Designing a minibinder against a HIRAN domain-containing protein

Our target is a HIRAN domain-containing protein from Astrocoeniina, possibly just one domain of the full chain. The site combines a helix near its C terminus, the tail beyond it, and neighbouring strand and loop segments.

Here is the target: MNGATNTYEMESEIRGYHVYGSSWKPKIGDFLLTDREVSNEDDKFAVAVYEELGINGKKIVGHLPMEFIRIASYFIENGGEISCKVTGKRKLSKGPRGGMAIPCKLFWTSSNKRHVKKLDALIAAEKIKILRRYGLRV

Here is the starting binder, 63 residues long: SKKKREQKRVQKAFRAVRYLFFMDKSNKKLYINALDQLIEKAKKAGDKKTLSKAIKLKKEIAS

The two are predicted to dock like this:
Amino acid sequence: MNGATNTYEMESEIRGYHVYGSSWKPKIGDFLLTDREVSNEDDKFAVAVYEELGINGKKIVGHLPMEFIRIASYFIENGGEISCKVTGKRKLSKGPRGGMAIPCKLFWTSSNKRHVKKLDALIAAEKIKILRRYGLRV
Amino acid sequence: SKKKREQKRVQKAFRAVRYLFFMDKSNKKLYINALDQLIEKAKKAGDKKTLSKAIKLKKEIAS
């Protein structure tokens, strides 16, 4: 039987860290889970990053970049899982929106090989949309 | 003013290109093309600071 897990990796960042409090001290190598934040009234596609607290449950420590949340939300809704590994210290984001961010690597996993294979093209299309949004021809 | 608004737009576009290159270093041709466009936009807007930064990043990517 075919039980293989398929994985897509990309560099990213955790945003909104300072909004959710200072109790979480990110360390390089920390692994964090993500999930759809369906209760988010401001953004129905929001994907939160969680710190596991053991028997105390879990706590939101940030969000995935808005540029990818539609892709991320759909992927999770259809049985995928996204985790992130902290790869650097907290810093000012170099991105177009600014703010504090924590560098990370995202791991998109699913038993559905087709869903994982589509991610590269979907992510590439979003990057091109970003460039066009700022008036660049690609 | 329109000139200052265009400078702000050019600055935001430069930050977007820098961010995308940081996240995806494998597509140098795409980002070099974007930086060429930004150099011309920065010249037109009179944004000497962004012009200098765009030239420097293009040189870094091309090396």
């Amino acid at each position: 039987m075919n039980g293989a897990t398929n994985t897509y990796e990309m560099e990213s960042e955790i945003r909104g860290y300072h909004v959710y409090g200072s109790s979480w001290k990110p360390k390089i190598g920390d692994f964090l889970l993500t999930d759809r934040e369906v209760s988010n009234e401001d953004d129905k596609f929001a994907v939160a990053v969680y710190e596991e607290l053991g028997i105390n449950g879990k706590k939101i420590v940030g969000h995935l970049p808005m540029e990818f949340i539609r892709i991320a939300s759909y992927f999770i809704e259809n049985g995928g899982e996204i985790s992130c590994k902290v790869t650097g210290k907290r810093k000012l984001s170099k991105g177009p929106r600014g703010g504090m961010a924590i560098p990370c690597k995202l791991f998109w996993t699913s038993s559905n090989k087709r869903h994982v294979k589509k991610l590269d093209a979907l992510i590439a299309a979003e990057k091109i949309k970003i460039l066009r949004r700022y008036g660049l021809r690609v | 003013s329109k000139k200052k608004r265009e400078q702000k737009r050019v600055q935001k576009a430069f930050r977007a290109v820098r961010y995308l290159f940081f996240m995806d270093k494998s597509n140098k041709k795409l980002y070099i093309n974007a930086l060429d466009q930004l150099i011309e936009k920065a010249k037109k807007a009179g944004d000497k600071k962004t012009l200098s930064k765009a030239i420097k990043l293009k040189k870094e990517i091309a090396s």

The binder's first helix lays Lys12, Ala13 and Ala16 against target Tyr134, and Leu20 against target Lys127, Ile130 and Leu131. A loop follows, with Asp24 forming a salt bridge to that lysine, and the second helix meets the target's tail, from Leu136 to Val138.

All the structures and binding effects here are predicted by a model, and none is an experimental result. Each round mutates the best binder so far, the incumbent, and is compared with it.

We begin with p.Asn27His, and predicted binding is stronger. In the binder's loop, Asn27 has no lasting hold on the target. Histidine hydrogen-bonds to target Asp120 and Lys127 and rests against Ile123 and Ala124. A ring offering both polar atoms and a flat face plausibly suits this mixed surface. This design becomes the incumbent.

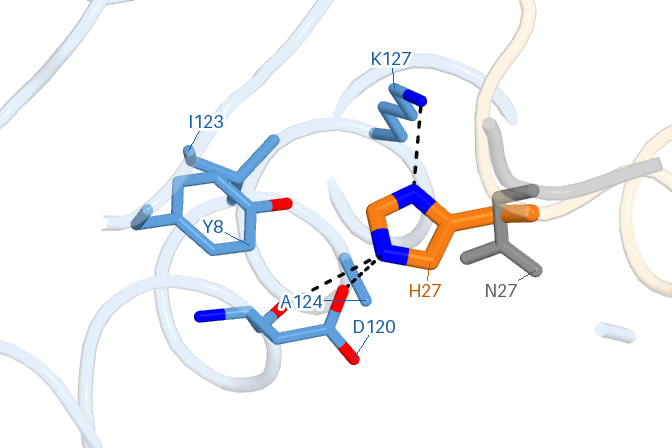
Binder p.Asn27His near target Asp120, Ile123, Ala124 and Lys127, with the old binder overlaid on the new pose, the old side chain gray, the new orange and target residues blue. Each close-up shows one of several predicted models, with close polar atoms joined by dashes; some don't hold up in repeat predictions, and the text doesn't count them.

Round two pairs p.Tyr19Met with p.Tyr31Val, and ranks lower. Tyr19, in the first helix, hydrogen-bonds to the target's Arg15 and Glu67 and covers its Lys94–Pro96 loop; methionine keeps only Lys94. In the second helix, valine gives up Tyr31's hydrogen bond and packing with target Lys127. Either loss could be responsible.

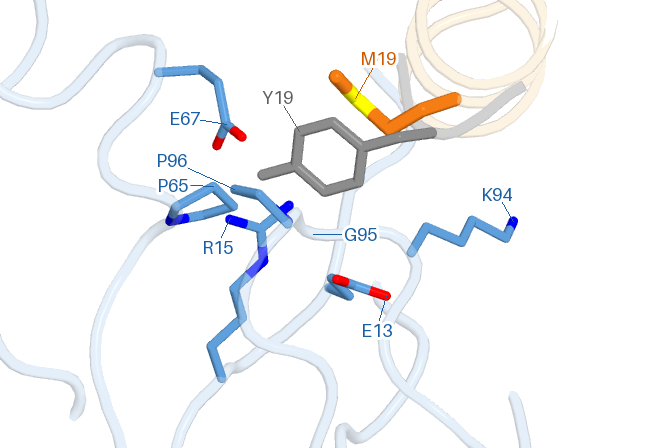
Binder p.Tyr19Met with target Arg15, Glu67 and Lys94–Pro96.

With p.Lys12Arg in round three, predicted affinity is essentially unchanged. Both long, positive side chains lean from the first helix onto target Tyr134, and arginine finds no new partner. The incumbent stays.

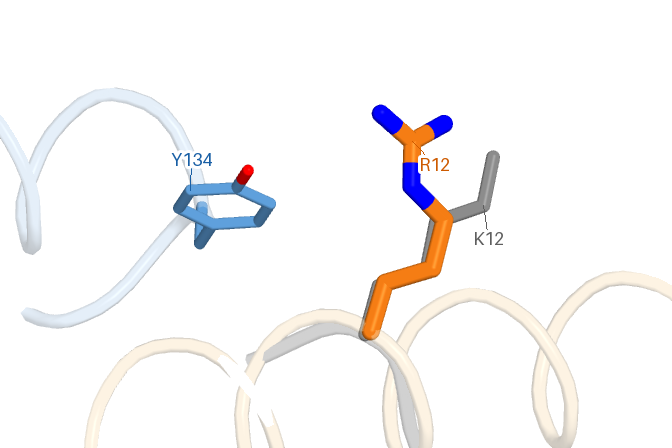
Binder p.Lys12Arg beside target Tyr134.

Round four tries p.Lys12Tyr, which also ranks about level. The ring meets target Tyr134 just as lysine does, suggesting that this contact needs no positive charge. We keep lysine.

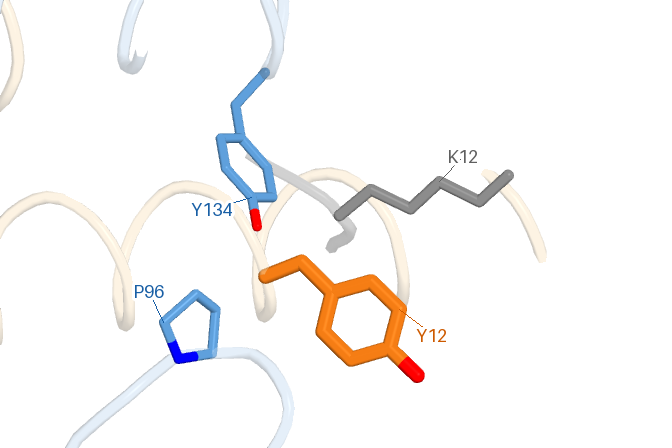
Binder p.Lys12Tyr with target Pro96 and Tyr134.

In round five, p.Lys12Arg comes with p.Ala34Val, and the predicted effect is neutral. Arginine again rests on target Tyr134. Valine, in the second helix, reaches target Leu131 and Leu136, which alanine only grazes, but the added hydrophobic contact brings no evident benefit. Neither is kept.

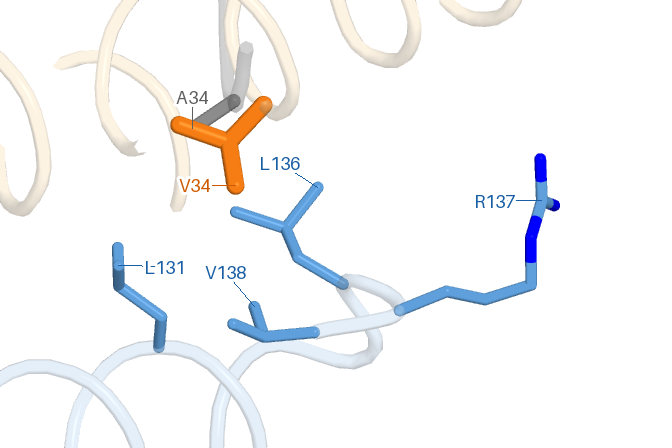
Binder p.Ala34Val near target Leu131, Leu136 and Val138.

Round six combines p.Tyr19Phe and p.Ser26Arg, and predicted affinity rises sharply. Without the hydroxyl, the ring at 19 loses its hydrogen bonds but now also reaches target Glu13, Pro65 and Phe68. In the binder's loop, Arg26 keeps serine's backbone bond to target Lys127 and, despite that nearby positive charge, adds a salt bridge to target Asp120, while His27 loses its bonds to the aspartate. Better ring packing and charge pairing could each contribute, and both mutations enter the incumbent.

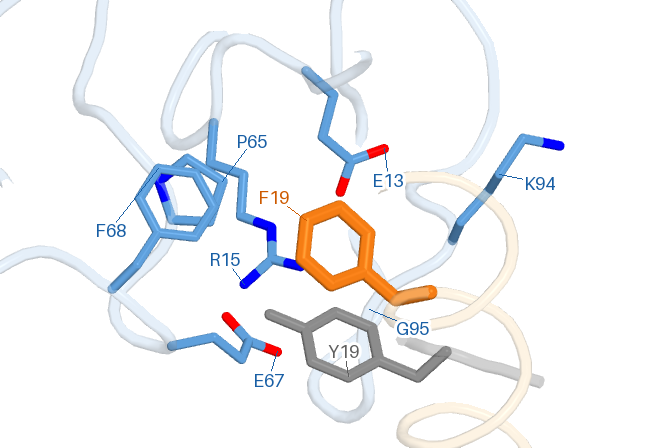
Binder p.Tyr19Phe among target Glu13, Pro65, Glu67, Phe68 and Lys94.

After p.Leu30Gln in round seven, the modelled interface deteriorates. From the second helix, Leu30 touches target Lys127, Leu131 and Val138; glutamine retains only Leu131. A polar amide is probably a poor match for this largely hydrophobic patch.

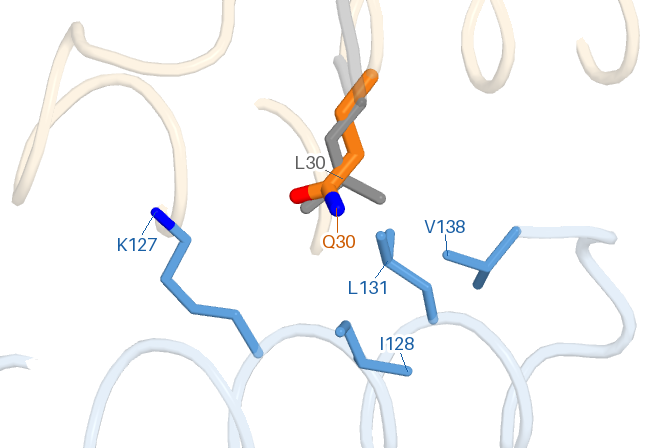
Binder p.Leu30Gln facing target Lys127, Leu131 and Val138.

Round eight brings p.Arg15Lys and p.Phe19Leu, and predicted binding is weaker. The binder's Arg15, in the first helix, hydrogen-bonds to the backbone of target Gly95 and lies on Pro96, whereas lysine makes no stable contact. Leu19 reaches only target Lys94 and Gly95, abandoning the Pro65–Phe68 patch. The whole pose shifts, so blame is hard to assign.

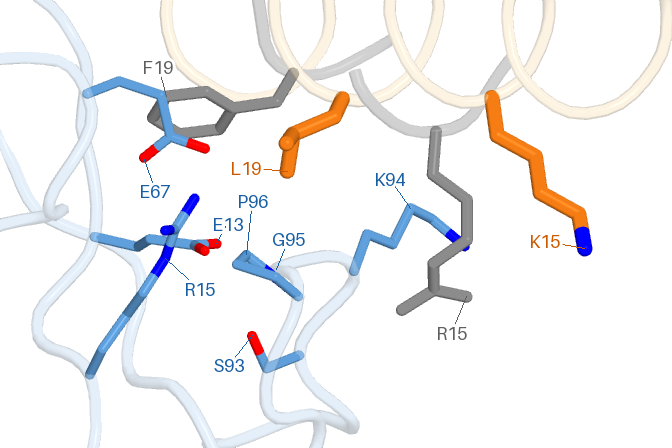
Binder p.Arg15Lys and p.Phe19Leu near target Glu67 and Lys94–Pro96.

For round nine we have p.Leu20Tyr with p.Met23Arg, and predicted affinity falls steeply. Tyr20 gains a hydrogen bond to target Glu67 but loses leucine's contact with Leu131. A turn further along the helix, Met23 sits against target Met10, Phe68 and Lys127, while arginine touches only Glu11. These positions seem to prefer nonpolar side chains, though neither is tested alone.

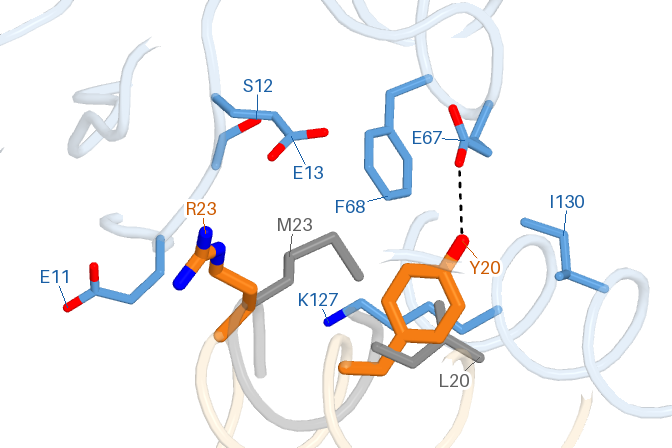
Binder p.Leu20Tyr and p.Met23Arg with target Glu11, Glu67, Phe68, Lys127 and Ile130.

Round ten, p.Arg15Tyr plus p.Phe22Trp, ranks far lower. Tyr15 keeps target Pro96 but lacks the bond to Gly95. Late in the first helix, Phe22 lies on target Glu11, Ser12 and Lys94, and the bulkier tryptophan trades Glu11 for Glu13. Binder Arg26 also loses contacts with target Asp120 and Lys127, so the disturbance appears to spread.

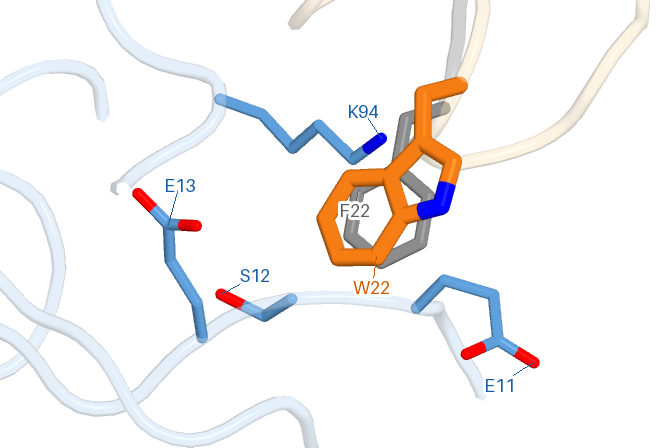
Binder p.Phe22Trp against target Glu11, Ser12, Glu13 and Lys94.

In round eleven, p.Lys12Ser and p.Arg18Ala have a negative predicted effect. Serine still touches target Tyr134, but alanine, further along the first helix, scarcely reaches the target Lys94 on which Arg18 rests. Position 12 has tolerated other changes, which casts suspicion on 18, although serine's small size could matter too.

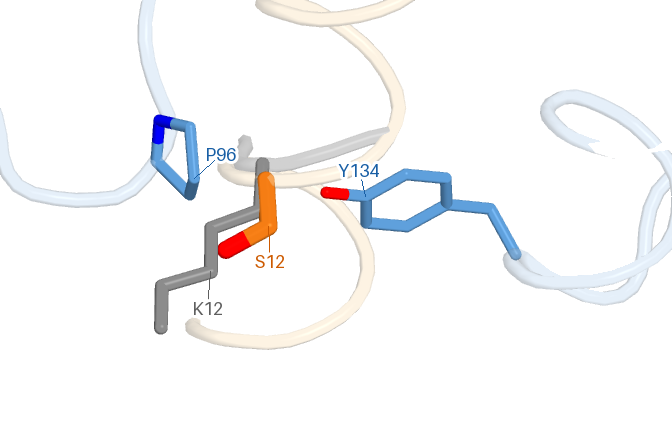
Binder p.Lys12Ser near target Pro96 and Tyr134.

Round twelve introduces p.Arg15Val with p.Phe22His, and the modelled interface deteriorates markedly. Valine touches target Pro96 but has no side-chain donor for Gly95. The smaller, more polar ring of His22 leaves target Glu11 and Ser12 and only brushes Lys94. Binder Phe19 also slips off target Pro65 and Phe68.

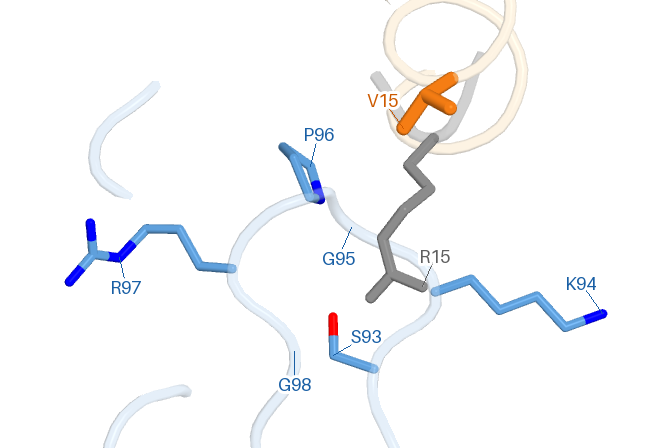
Binder p.Arg15Val beside the target loop containing Gly95 and Pro96.

With p.Asp24Ala and p.Leu30Glu in round thirteen, predicted binding is much weaker. Alanine removes the binder loop's salt bridge to target Lys127, and Glu30 holds none of leucine's partners. A charge presumably suits that hydrophobic patch no better than glutamine does, and the lost bridge may add to the cost.

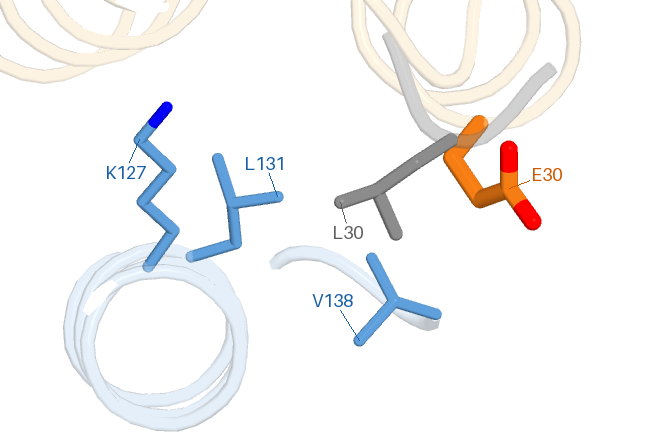
Binder p.Leu30Glu with target Lys127, Leu131 and Val138.

Round fourteen makes the single mutation p.Arg15Ile, and predicted affinity drops a long way. Isoleucine keeps target Pro96, but the contacts with Gly95 go, and binder Phe19 again leaves target Pro65 and Phe68. Here position 15 alone accounts for the fall. Since the designs with lysine, tyrosine and valine also lose ground, arginine's reach and hydrogen-bonding head may together help seat this helix.

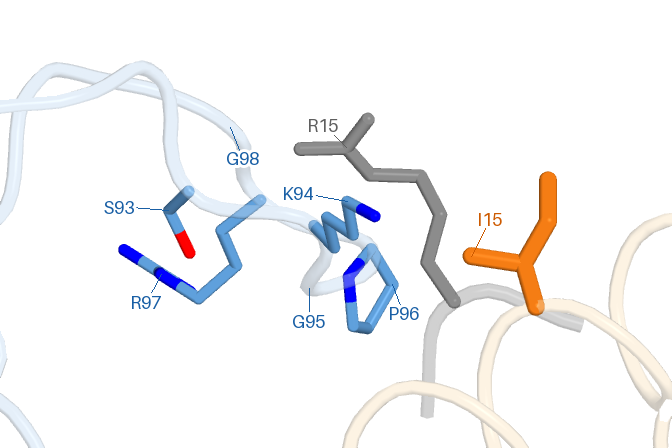
Binder p.Arg15Ile next to target Lys94, Gly95 and Pro96.

Round fifteen pairs p.Asn33Ala with p.Lys41Arg, both in the second helix, and ranks higher. Alanine gives up Asn33's hydrogen bond to the backbone of target Arg137. Arg41 exchanges lysine's packing on target Leu136 for a hydrogen bond to the Gly135 backbone, and binder Met23 gains a backbone-to-backbone bond with target Glu11. The binder may simply settle better, but we cannot credit either mutation alone. Both join the incumbent.

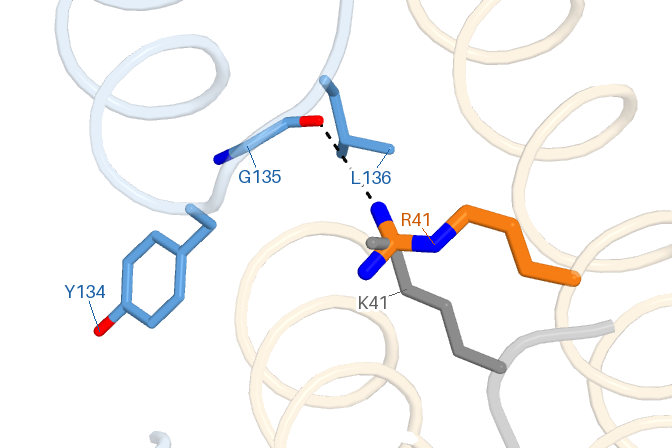
Binder p.Lys41Arg near target Tyr134, Gly135 and Leu136.

In round sixteen, the predicted effect of p.Phe22His with p.Met23Phe is strongly negative. His22 again loses target Glu11 and Ser12. Phe23 keeps target Ser12 and Phe68 and reaches Glu13 and Pro65, but loses Met10, Glu67 and the backbone bond to Glu11. A rigid ring may fit less readily than flexible methionine, though the histidine could explain the fall by itself.

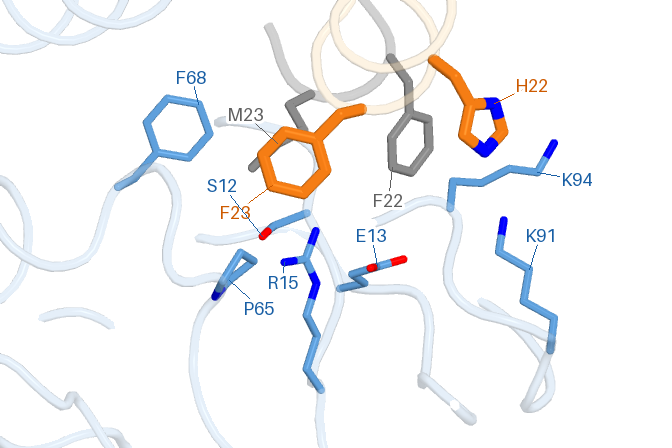
Binder p.Phe22His and p.Met23Phe with target Ser12, Glu13, Pro65, Phe68 and Lys94.

The best design is therefore that of round fifteen, carrying p.Tyr19Phe, p.Ser26Arg, p.Asn27His, p.Asn33Ala and p.Lys41Arg. It ranks far above the start, and its interface is predicted with confidence.

Its sequence is: SKKKREQKRVQKAFRAVRFLFFMDKRHKKLYIAALDQLIERAKKAGDKKTLSKAIKLKKEIAS

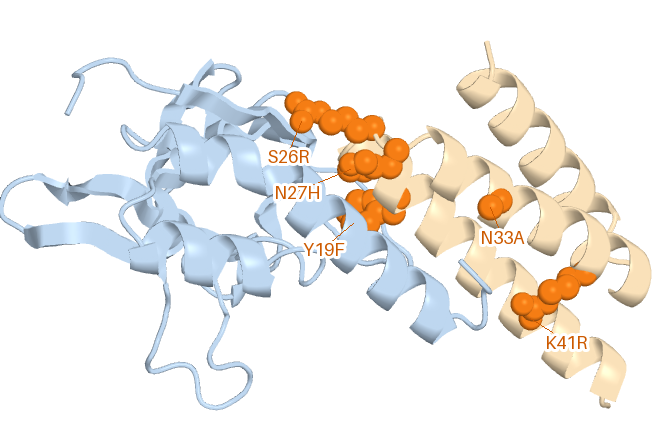
The whole final complex, with the target pale blue, the binder pale orange and side chains that differ from the start as orange spheres.

So what does this target want? The predictions favor a hydrophobic core on the binder: Phe19 spanning target Pro65 and the Lys94–Pro96 loop, Phe22 and Met23 along the strand around target Glu11, and Leu20 and Leu30 against target Leu131. Around it they favor Arg15 by target Pro96, and Asp24, His27 and Tyr31 making polar bonds to target Lys127, with His27 once more bonded to Asp120. Arg26 accompanies a large gain, though it ends up on target Tyr8 without its salt bridge. Gln37 and Arg41 hydrogen-bond to the backbone of the target's tail.

Binder position 12 accepts lysine, arginine or tyrosine, and valine at 34 adds nothing evident. The predictions argue against replacing Arg15 or making position 30 polar and, on the weaker evidence of paired mutations, against losing the ring at 19, trimming Arg18 or Asp24, or exchanging Leu20, Phe22 or Met23 for bulkier or more polar residues.